# Mutating a minibinder against a bacterial HEAT repeat protein

An arginine projecting from a helix is the most distinctive residue of this site on a bacterial HEAT repeat domain-containing protein. The starting design, an 86-residue minibinder, surrounded it with backbone hydrogen bonds, an acidic side chain and nonpolar contacts.

Target sequence: MERKYQEIREYTGLEIKEILDRQVIEELILLPISVGLHHPNWRMAQNLCLELAQHKDAHVRANAVFGLAHIARTKGVLDKRLVKPVILKELRQNEEYRGTIIDAVSDINLFLNWKLAKRYSTD

Starting binder sequence: SEEESEEEREARREEVKAELVELLRLAGAEEEGIDLEEGADAILAFLSLDDADDFLLRDDTDDSPEEVAQYALTIYELLARHRARQ

The predicted pose of the binder on its target:
């Protein structure tokens, strides 16, 4: 089984704009992973993930949250007050990809020393 | 049951909304042409009541009142950008 996000390269600013303009789901699910892994500006990457976390598609939203986990791992920082309510909303609402969101929360807690979502087992 | 009543929930919603209005006001949202009531409603619709209440909690961070206000405005701006792409 391929590990999809390990094949995702850094996108240029123009490519990011084009992906956002096209709104093709298959591209939108990769975008937050790419910016979380590669984007040099953590706050711009964070805010792009938060924007994508509003999407209708559950996979796009789940990968947006996982993009935040990548930022936590690669940059060691997020705006807690801004991201916490979005993460918790997805944890409650995204049944289809809840496992992905649980994994993202676990990584965020590990790398930032946060204690999000205590009732969902972490470690 | 252990759930709050509909009356209690509505009272709590009004309190949270009032706090969001004041945060948006502190952030200068009126000067940018934002209707504070509509802005607070948009934030509540996005977060839900319980998460907006949690957003307002004072003891999670060292944020100043001005920083919390700026975060509220940032949430609204992200909602507006998403809407513009639809």

That arginine, target R81, was held by binder F55, L57, T61, D63, V68 and Y71. The binder's fourth helix ran past target L82 toward L50, E51 and Q54, while its third helix presented aspartates to target K84 and R92. The binder also had an R81 of its own, which faced target E51.

All structures and binding effects described here are computed estimates that experiments would have to confirm.

Trial 1. The binder received L47→S/D63→E/R81→K. Its L47 had rested against target P85, loop residue D63 had formed a salt bridge with target R81, and binder R81 had paired with target E51. Predicted affinity fell sharply, and the variant could not be placed reliably on the target. Both charged replacements kept their signs, so altered reach or the lost leucine surface may have been responsible.

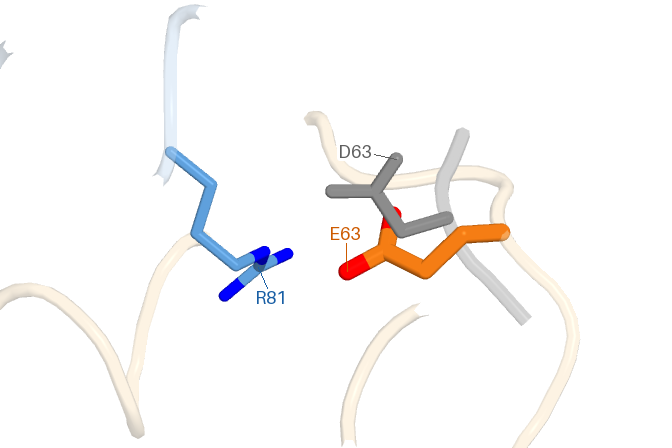
Binder D63→E beside target R81, overlaid on the earlier design's pose, with the old side chain gray, the new one orange and the target residue blue. The close-ups each come from a single predicted structure, whose polar contacts are dashed; a bond that most other predictions lack is treated as absent in the text.

Trial 2. D51→R/L78→V changed an aspartate paired with target R92 and a fourth-helix leucine that lay against target N47 and L50, its backbone hydrogen-bonded to Q54. The pair was predicted to diminish binding greatly. No dependable complex emerged. An arginine could be repelled by target R92, and valine reaches less far than leucine, but neither effect was isolated.

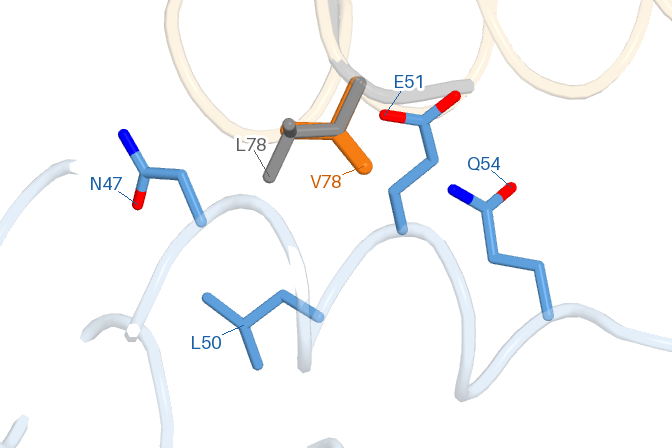
Binder L78→V, overlaid on the earlier pose, with target N47, L50, E51 and Q54.

Trial 3. In L47→M/L56→E/R81→K, the original residues had respectively touched target P85, grazed target R81 and formed a salt bridge with target E51. A large fall in predicted affinity followed, leaving the binding arrangement uncertain. The lysine was shared with trial 1, which cast suspicion on it, although binder L47 had also changed both times.

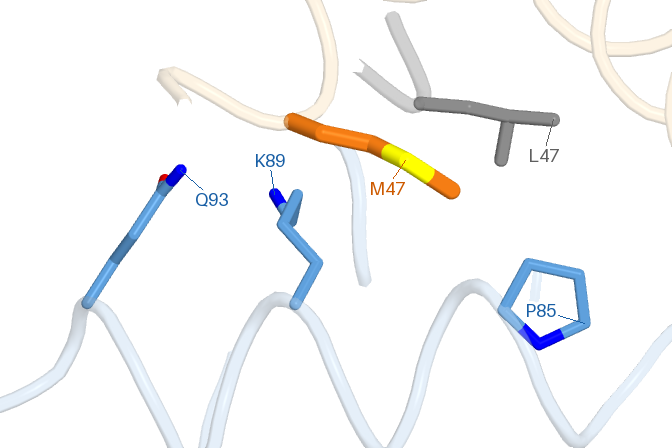
Binder L47→M near target P85, K89 and Q93.

Trial 4. Y71→S/L79→A shortened two side chains on the fourth helix. Binder Y71 had hydrogen-bonded to target D79 and lain across D79, R81 and L82, while binder L79 had touched target Q54. Predicted affinity dropped steeply, and no clear binding mode remained. Serine offers little nonpolar surface and favors helices only weakly, which may have contributed.

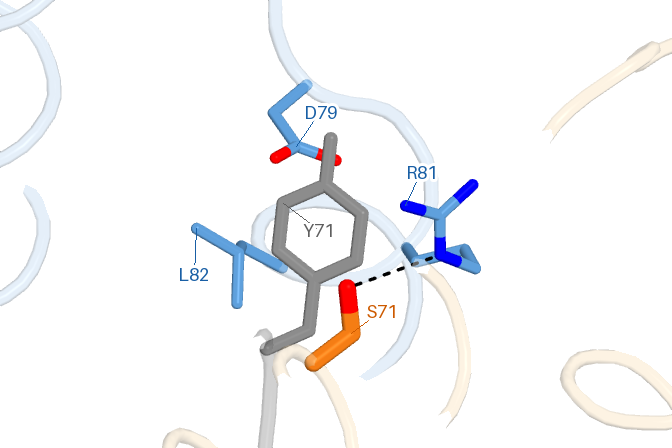
Binder Y71→S beside target D79, R81 and L82.

Trial 5. S48→D/R81→N replaced a loop serine that had brushed target R92 and the binder arginine paired with target E51. These mutations were predicted to diminish binding. Binder D48 found no lasting partner, N81 scarcely reached target E51, and binder R58 came close to the similarly charged target R81. The shorter reach at position 81 and this possible repulsion were both plausible costs.

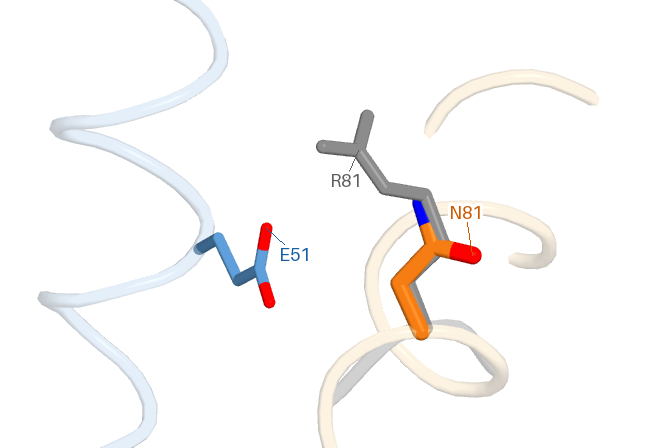
Binder R81→N opposite target E51.

Trial 6. Binder V68 had leaned on target R81, and binder L78 on target N47 and L50, before V68→F/L78→I. Predicted affinity fell far below that of the starting design, with no trustworthy placement for the new side chains. Phenylalanine may have crowded the target arginine, while isoleucine, which branches nearer the backbone, may not have reproduced leucine's fit.

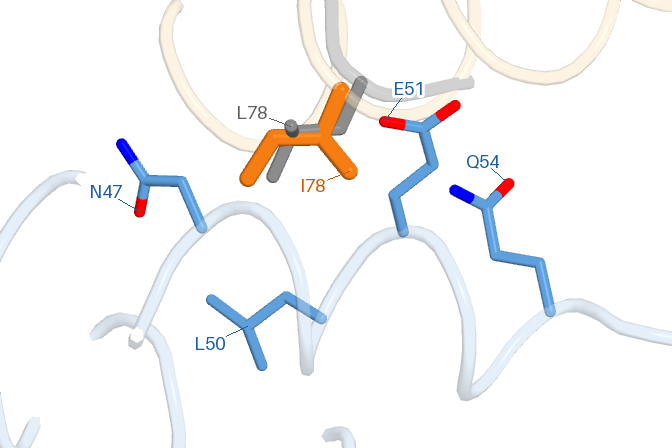
Binder L78→I among target N47, L50, E51 and Q54.

Trial 7. S48→T/Y71→W enlarged both the serine near target R92 and the tyrosine covering target D79, R81 and L82. The combination was predicted to diminish binding severely. The complex was too uncertain to interpret, though tryptophan's broader ring may have been difficult to accommodate beside target R81.

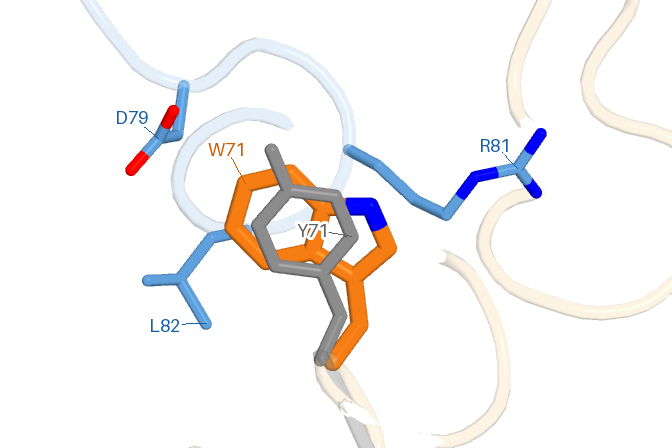
Binder Y71→W, overlaid on the earlier pose, with target D79, R81 and L82.

Trial 8. D51→W/D54→Y/L56→D altered the third helix, where the aspartates had formed salt bridges with target R92 and K84 and the leucine had skimmed target R81. Predicted affinity fell heavily, and the binder had no well-defined position. Putting bulky rings in place of small acids could have disturbed both shape and charge matching along this basic stretch of the target.

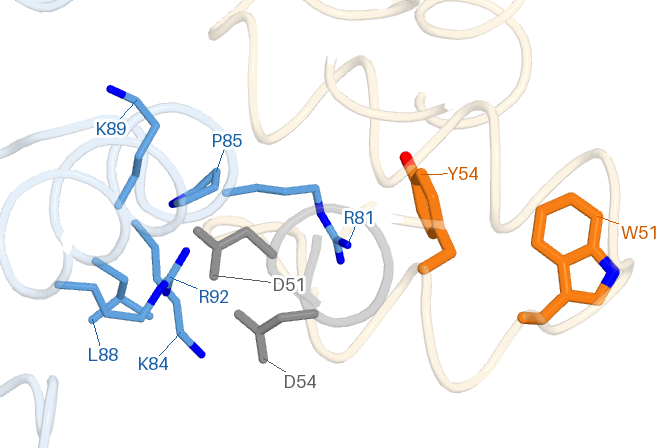
Binder D51→W/D54→Y, overlaid on the earlier pose, near target K84, P85, L88, K89 and R92.

Trial 9. D54→T/Q86→E exchanged the partner of target K84 and the binder's terminal glutamine, which had only grazed target Q23. The result was a steep fall in predicted affinity, without a reliable complex. Since Q86 was peripheral, losing the acid at binder position 54 seemed the likelier cause.

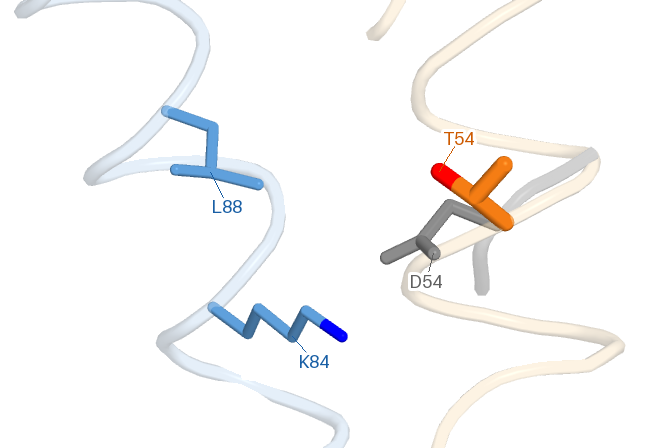
Binder D54→T, overlaid on the earlier pose, with target K84 and L88.

Trial 10. With D54→W/D60→W, tryptophans replaced the aspartate paired with target K84 and a loop aspartate lightly touching target K80. This was predicted to diminish binding greatly. New contacts could not be assigned, but removing negative charge beside the target's lysines and adding so much bulk were both possible reasons.

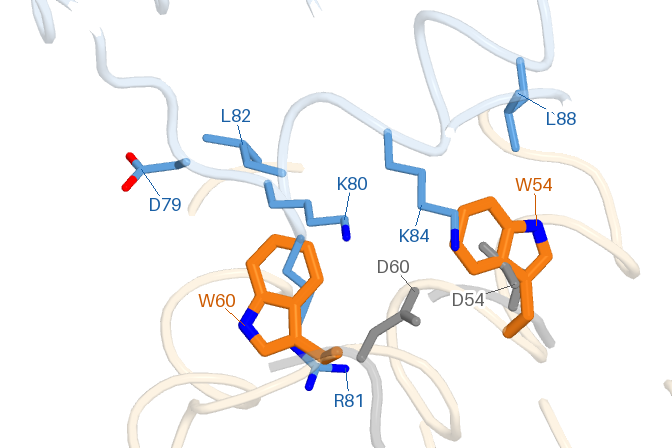
Binder D54→W/D60→W, overlaid on the earlier pose, near target K80, R81, K84 and L88.

Trial 11. Y71→S/I75→K/R85→Q ran along the fourth helix. Binder Y71 and I75 had both contacted target L82, and binder R85 had lain against target L20 while pairing with E51. Predicted affinity fell sharply, and no convincing arrangement was found. Polar residues may have suited the exposed target leucine poorly, and glutamine could not supply the arginine's charge.

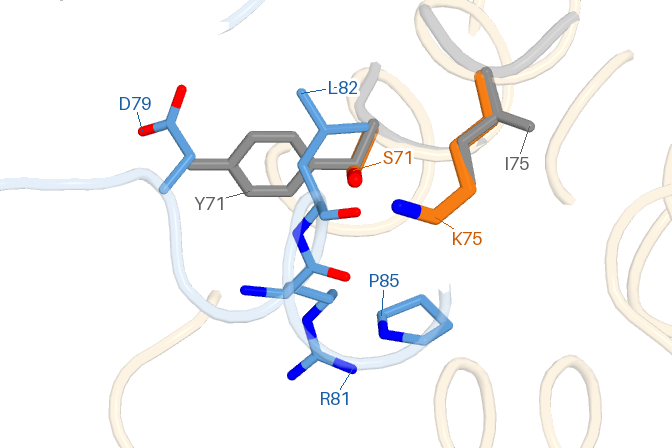
Binder Y71→S/I75→K, overlaid on the earlier pose, with target D79, R81, L82 and P85.

Trial 12. F46→L/D51→N changed a second-helix ring that had touched target Q54 and V86, along with the aspartate paired with target R92. Here predicted affinity fell by a wide margin. The binding geometry was unresolved, so the cause remained open, though leucine might not have spanned the ring's footprint. The starting design was still the best design so far.

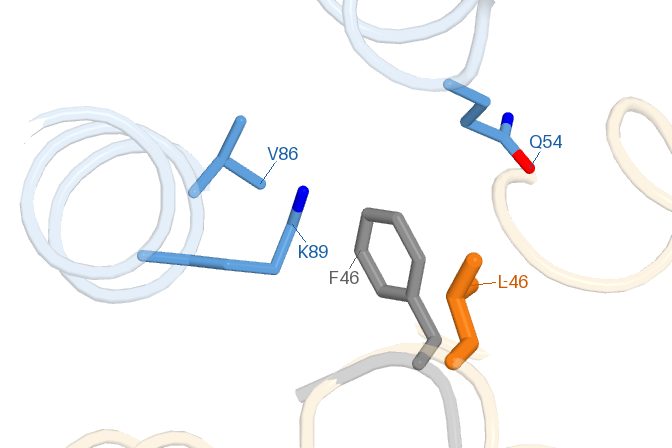
Binder F46→L, overlaid on the earlier pose, near target Q54, V86 and K89.

Trial 13. D51→A/L79→A replaced the partner of target R92 and a leucine resting on target Q54. Predicted affinity rose. Binder A51 settled against target P85 and K89, and binder D54 also reached P85, while A79 made no persistent contact. Binder F46 lost touch with target V86 and binder L47 with target P85, and the backbone bond from binder L78 to target Q54 disappeared. A small side chain at position 51 may have let the third helix sit more snugly, although neither alanine was tested alone. Both were carried forward.

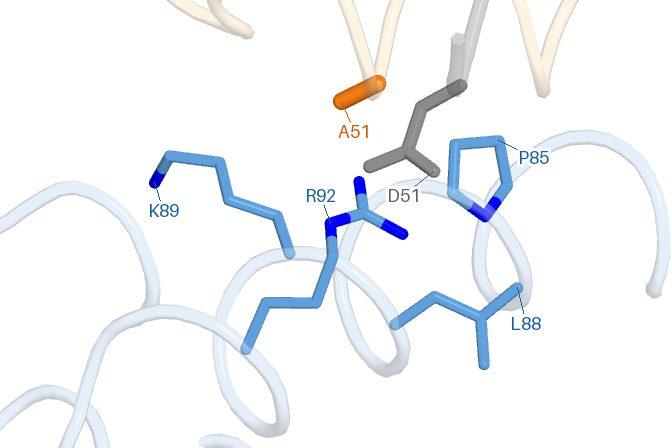
Binder D51→A near target P85, L88, K89 and R92.

Trial 14. The best design so far then received L57→V/R81→Y. The backbone of binder L57 had hydrogen-bonded to target R81, and binder R81 had paired with target E51. These mutations were predicted to diminish binding substantially. V57 only brushed the target arginine, and Y81 touched E51 without a complementary charge. Binder T74 gained contact with target L82, but binder T61 left target K80 and binder Y71 lost its hydrogen bond to target D79. A loosened loop around target R81 could explain part of the loss.

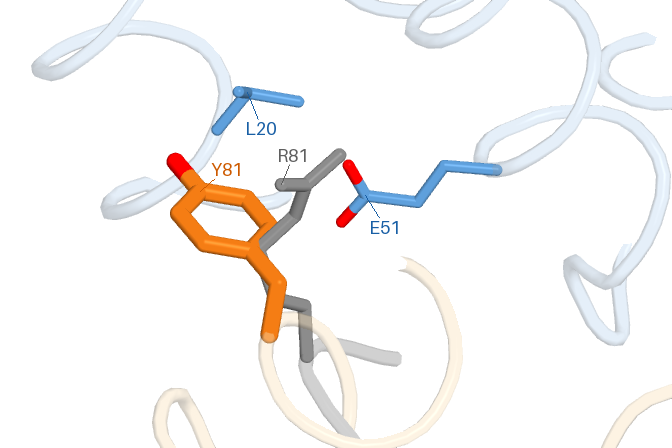
Binder R81→Y beside target L20 and E51.

Trial 15. V68→W/Y71→K changed two residues that had flanked target R81, the tyrosine also contacting target D79 and L82. Predicted affinity fell far below that of the best design so far, and the variant's position was indeterminate. Crowding from tryptophan or a new positive charge beside the target arginine might have been responsible.

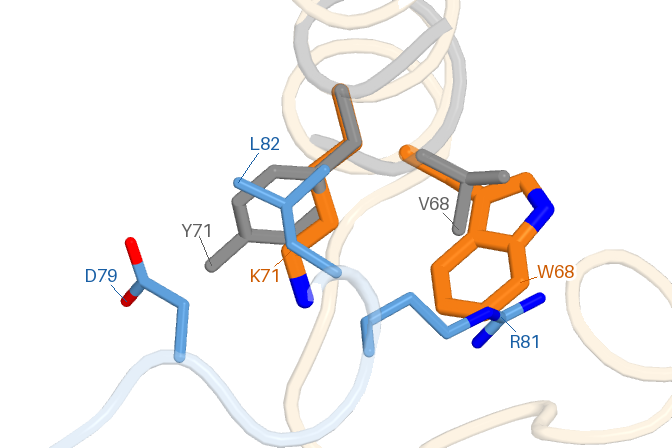
Binder V68→W/Y71→K, overlaid on the earlier pose, with target D79, R81 and L82.

Trial 16. D53→G/Y71→A/I75→L involved a third-helix aspartate with no regular target partner, the tyrosine bonded to target D79, and an isoleucine against target L82. Together they were predicted to boost binding. Binder A71 and L75 both touched L82, now joined by T74, and binder L47 gained a backbone hydrogen bond to target K89. The tyrosine was therefore dispensable in this setting. Alanine and leucine both favor helices and may have formed a closer nonpolar fit around L82, though their separate effects were unknown. All three mutations were kept.

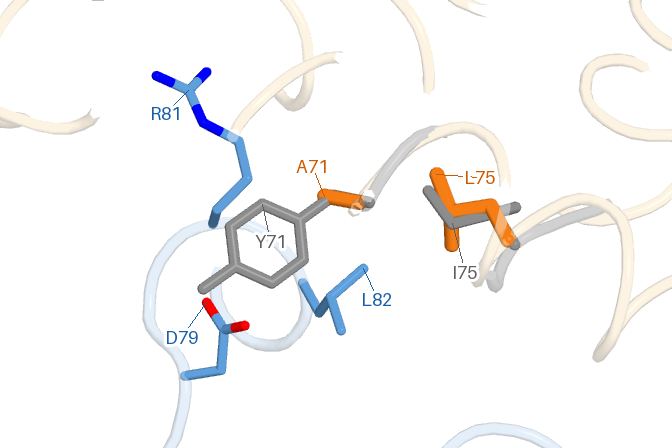
Binder Y71→A/I75→L beside target D79, R81 and L82.

Trial 17. S48→D/G53→D replaced the loop serine, now grazing target K89, and restored the original aspartate where glycine had made no lasting contact. Predicted affinity rose, making this the best design so far. Binder D48 lay against target K89, formed a salt bridge with R92 and hydrogen-bonded to Q93, while binder D53 stayed unengaged. Binder F46 regained target V86, A71 reached target R81, and L78 recovered its backbone bond to target Q54. In exchange, binder L47 lost its bond to K89, T61 its close packing with target R81, and binder R81 its salt bridge to E51. D48 seemed the likelier contributor, but it was not isolated. The same aspartate had found no partner in trial 5, suggesting that its value depended on the surrounding sequence.

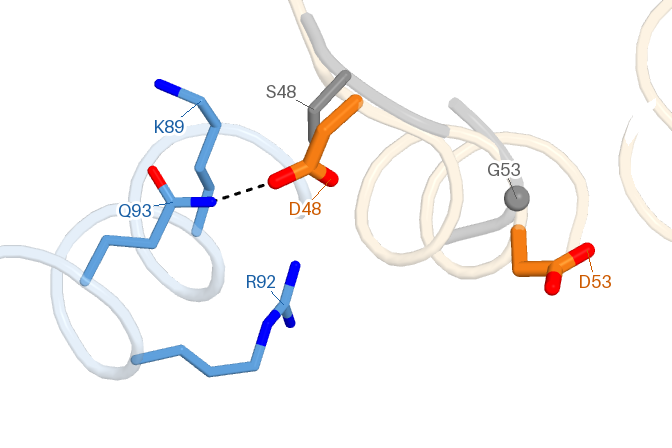
Binder S48→D/G53→D with target K89, R92 and Q93.

Trial 18. D48→G/D54→E/H82→F changed the aspartate engaging target K89, R92 and Q93, along with two other interface residues. Binder D54 had made a backbone hydrogen bond with target K84, touched P85 and L88 and paired with R92, while binder H82 had lain against target Q54 and bonded to its backbone. Predicted affinity fell. G48 had no stable contact, E54 kept P85 and L88 but paired with K84, and F82 touched Q54 without the hydrogen bond. The contacts lost in trial 17 returned, while those regained by F46 and L78 vanished. Losing the acidic partners of target R92 and the histidine's bond probably outweighed what was recovered.

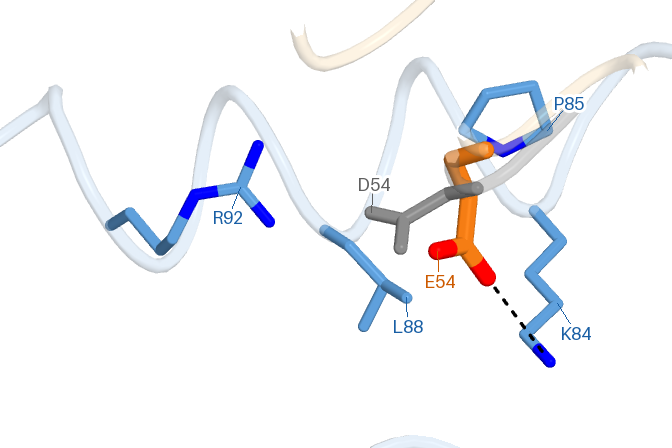
Binder D54→E near target K84, P85, L88 and R92.

The best design overall came from trial 17. It carried S48→D/D51→A/Y71→A/I75→L/L79→A, and its predicted affinity was far above that of the start.

Final binder sequence: SEEESEEEREARREEVKAELVELLRLAGAEEEGIDLEEGADAILAFLDLDAADDFLLRDDTDDSPEEVAQAALTLYELAARHRARQ

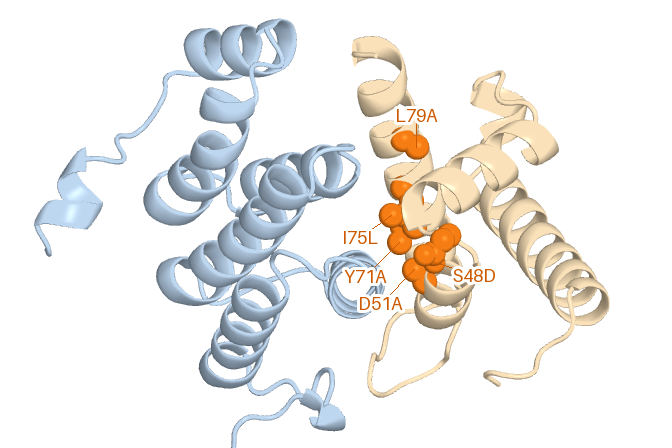
The whole final complex, with the target pale blue, the binder pale orange and the side chains that differ from the start shown as orange spheres.

The predictions favor a binder that encloses target R81 with backbone hydrogen bonds from F55 and L57, a hydrogen bond from T61 and a salt bridge from D63. They also favor acids facing the neighboring basic residues: binder D60 at target K80, D59 at target K84, and D48 and D54 at target R92. Placement appears to matter as much as charge, since the preferred design had alanine instead of an acid at position 51, against target P85 and K89.

Along the fourth helix, the favored surface is compact and largely nonpolar, with V68 against target R81, A71, T74 and L75 around target L82, and L78 against target N47 and L50. Binder F46 and H82 meet target Q54, and binder arginines 81 and 85 lie by target E51, the latter pairing with both E51 and D21.

Because every trial combined mutations, the cautions are inferences. The predictions argue against large rings at binder positions 51, 54 and 68, positive charge at 51, 71 and 75, side chains that branch near the backbone at 57 and 78, and replacing binder D54 or R81, even with a residue of the same charge.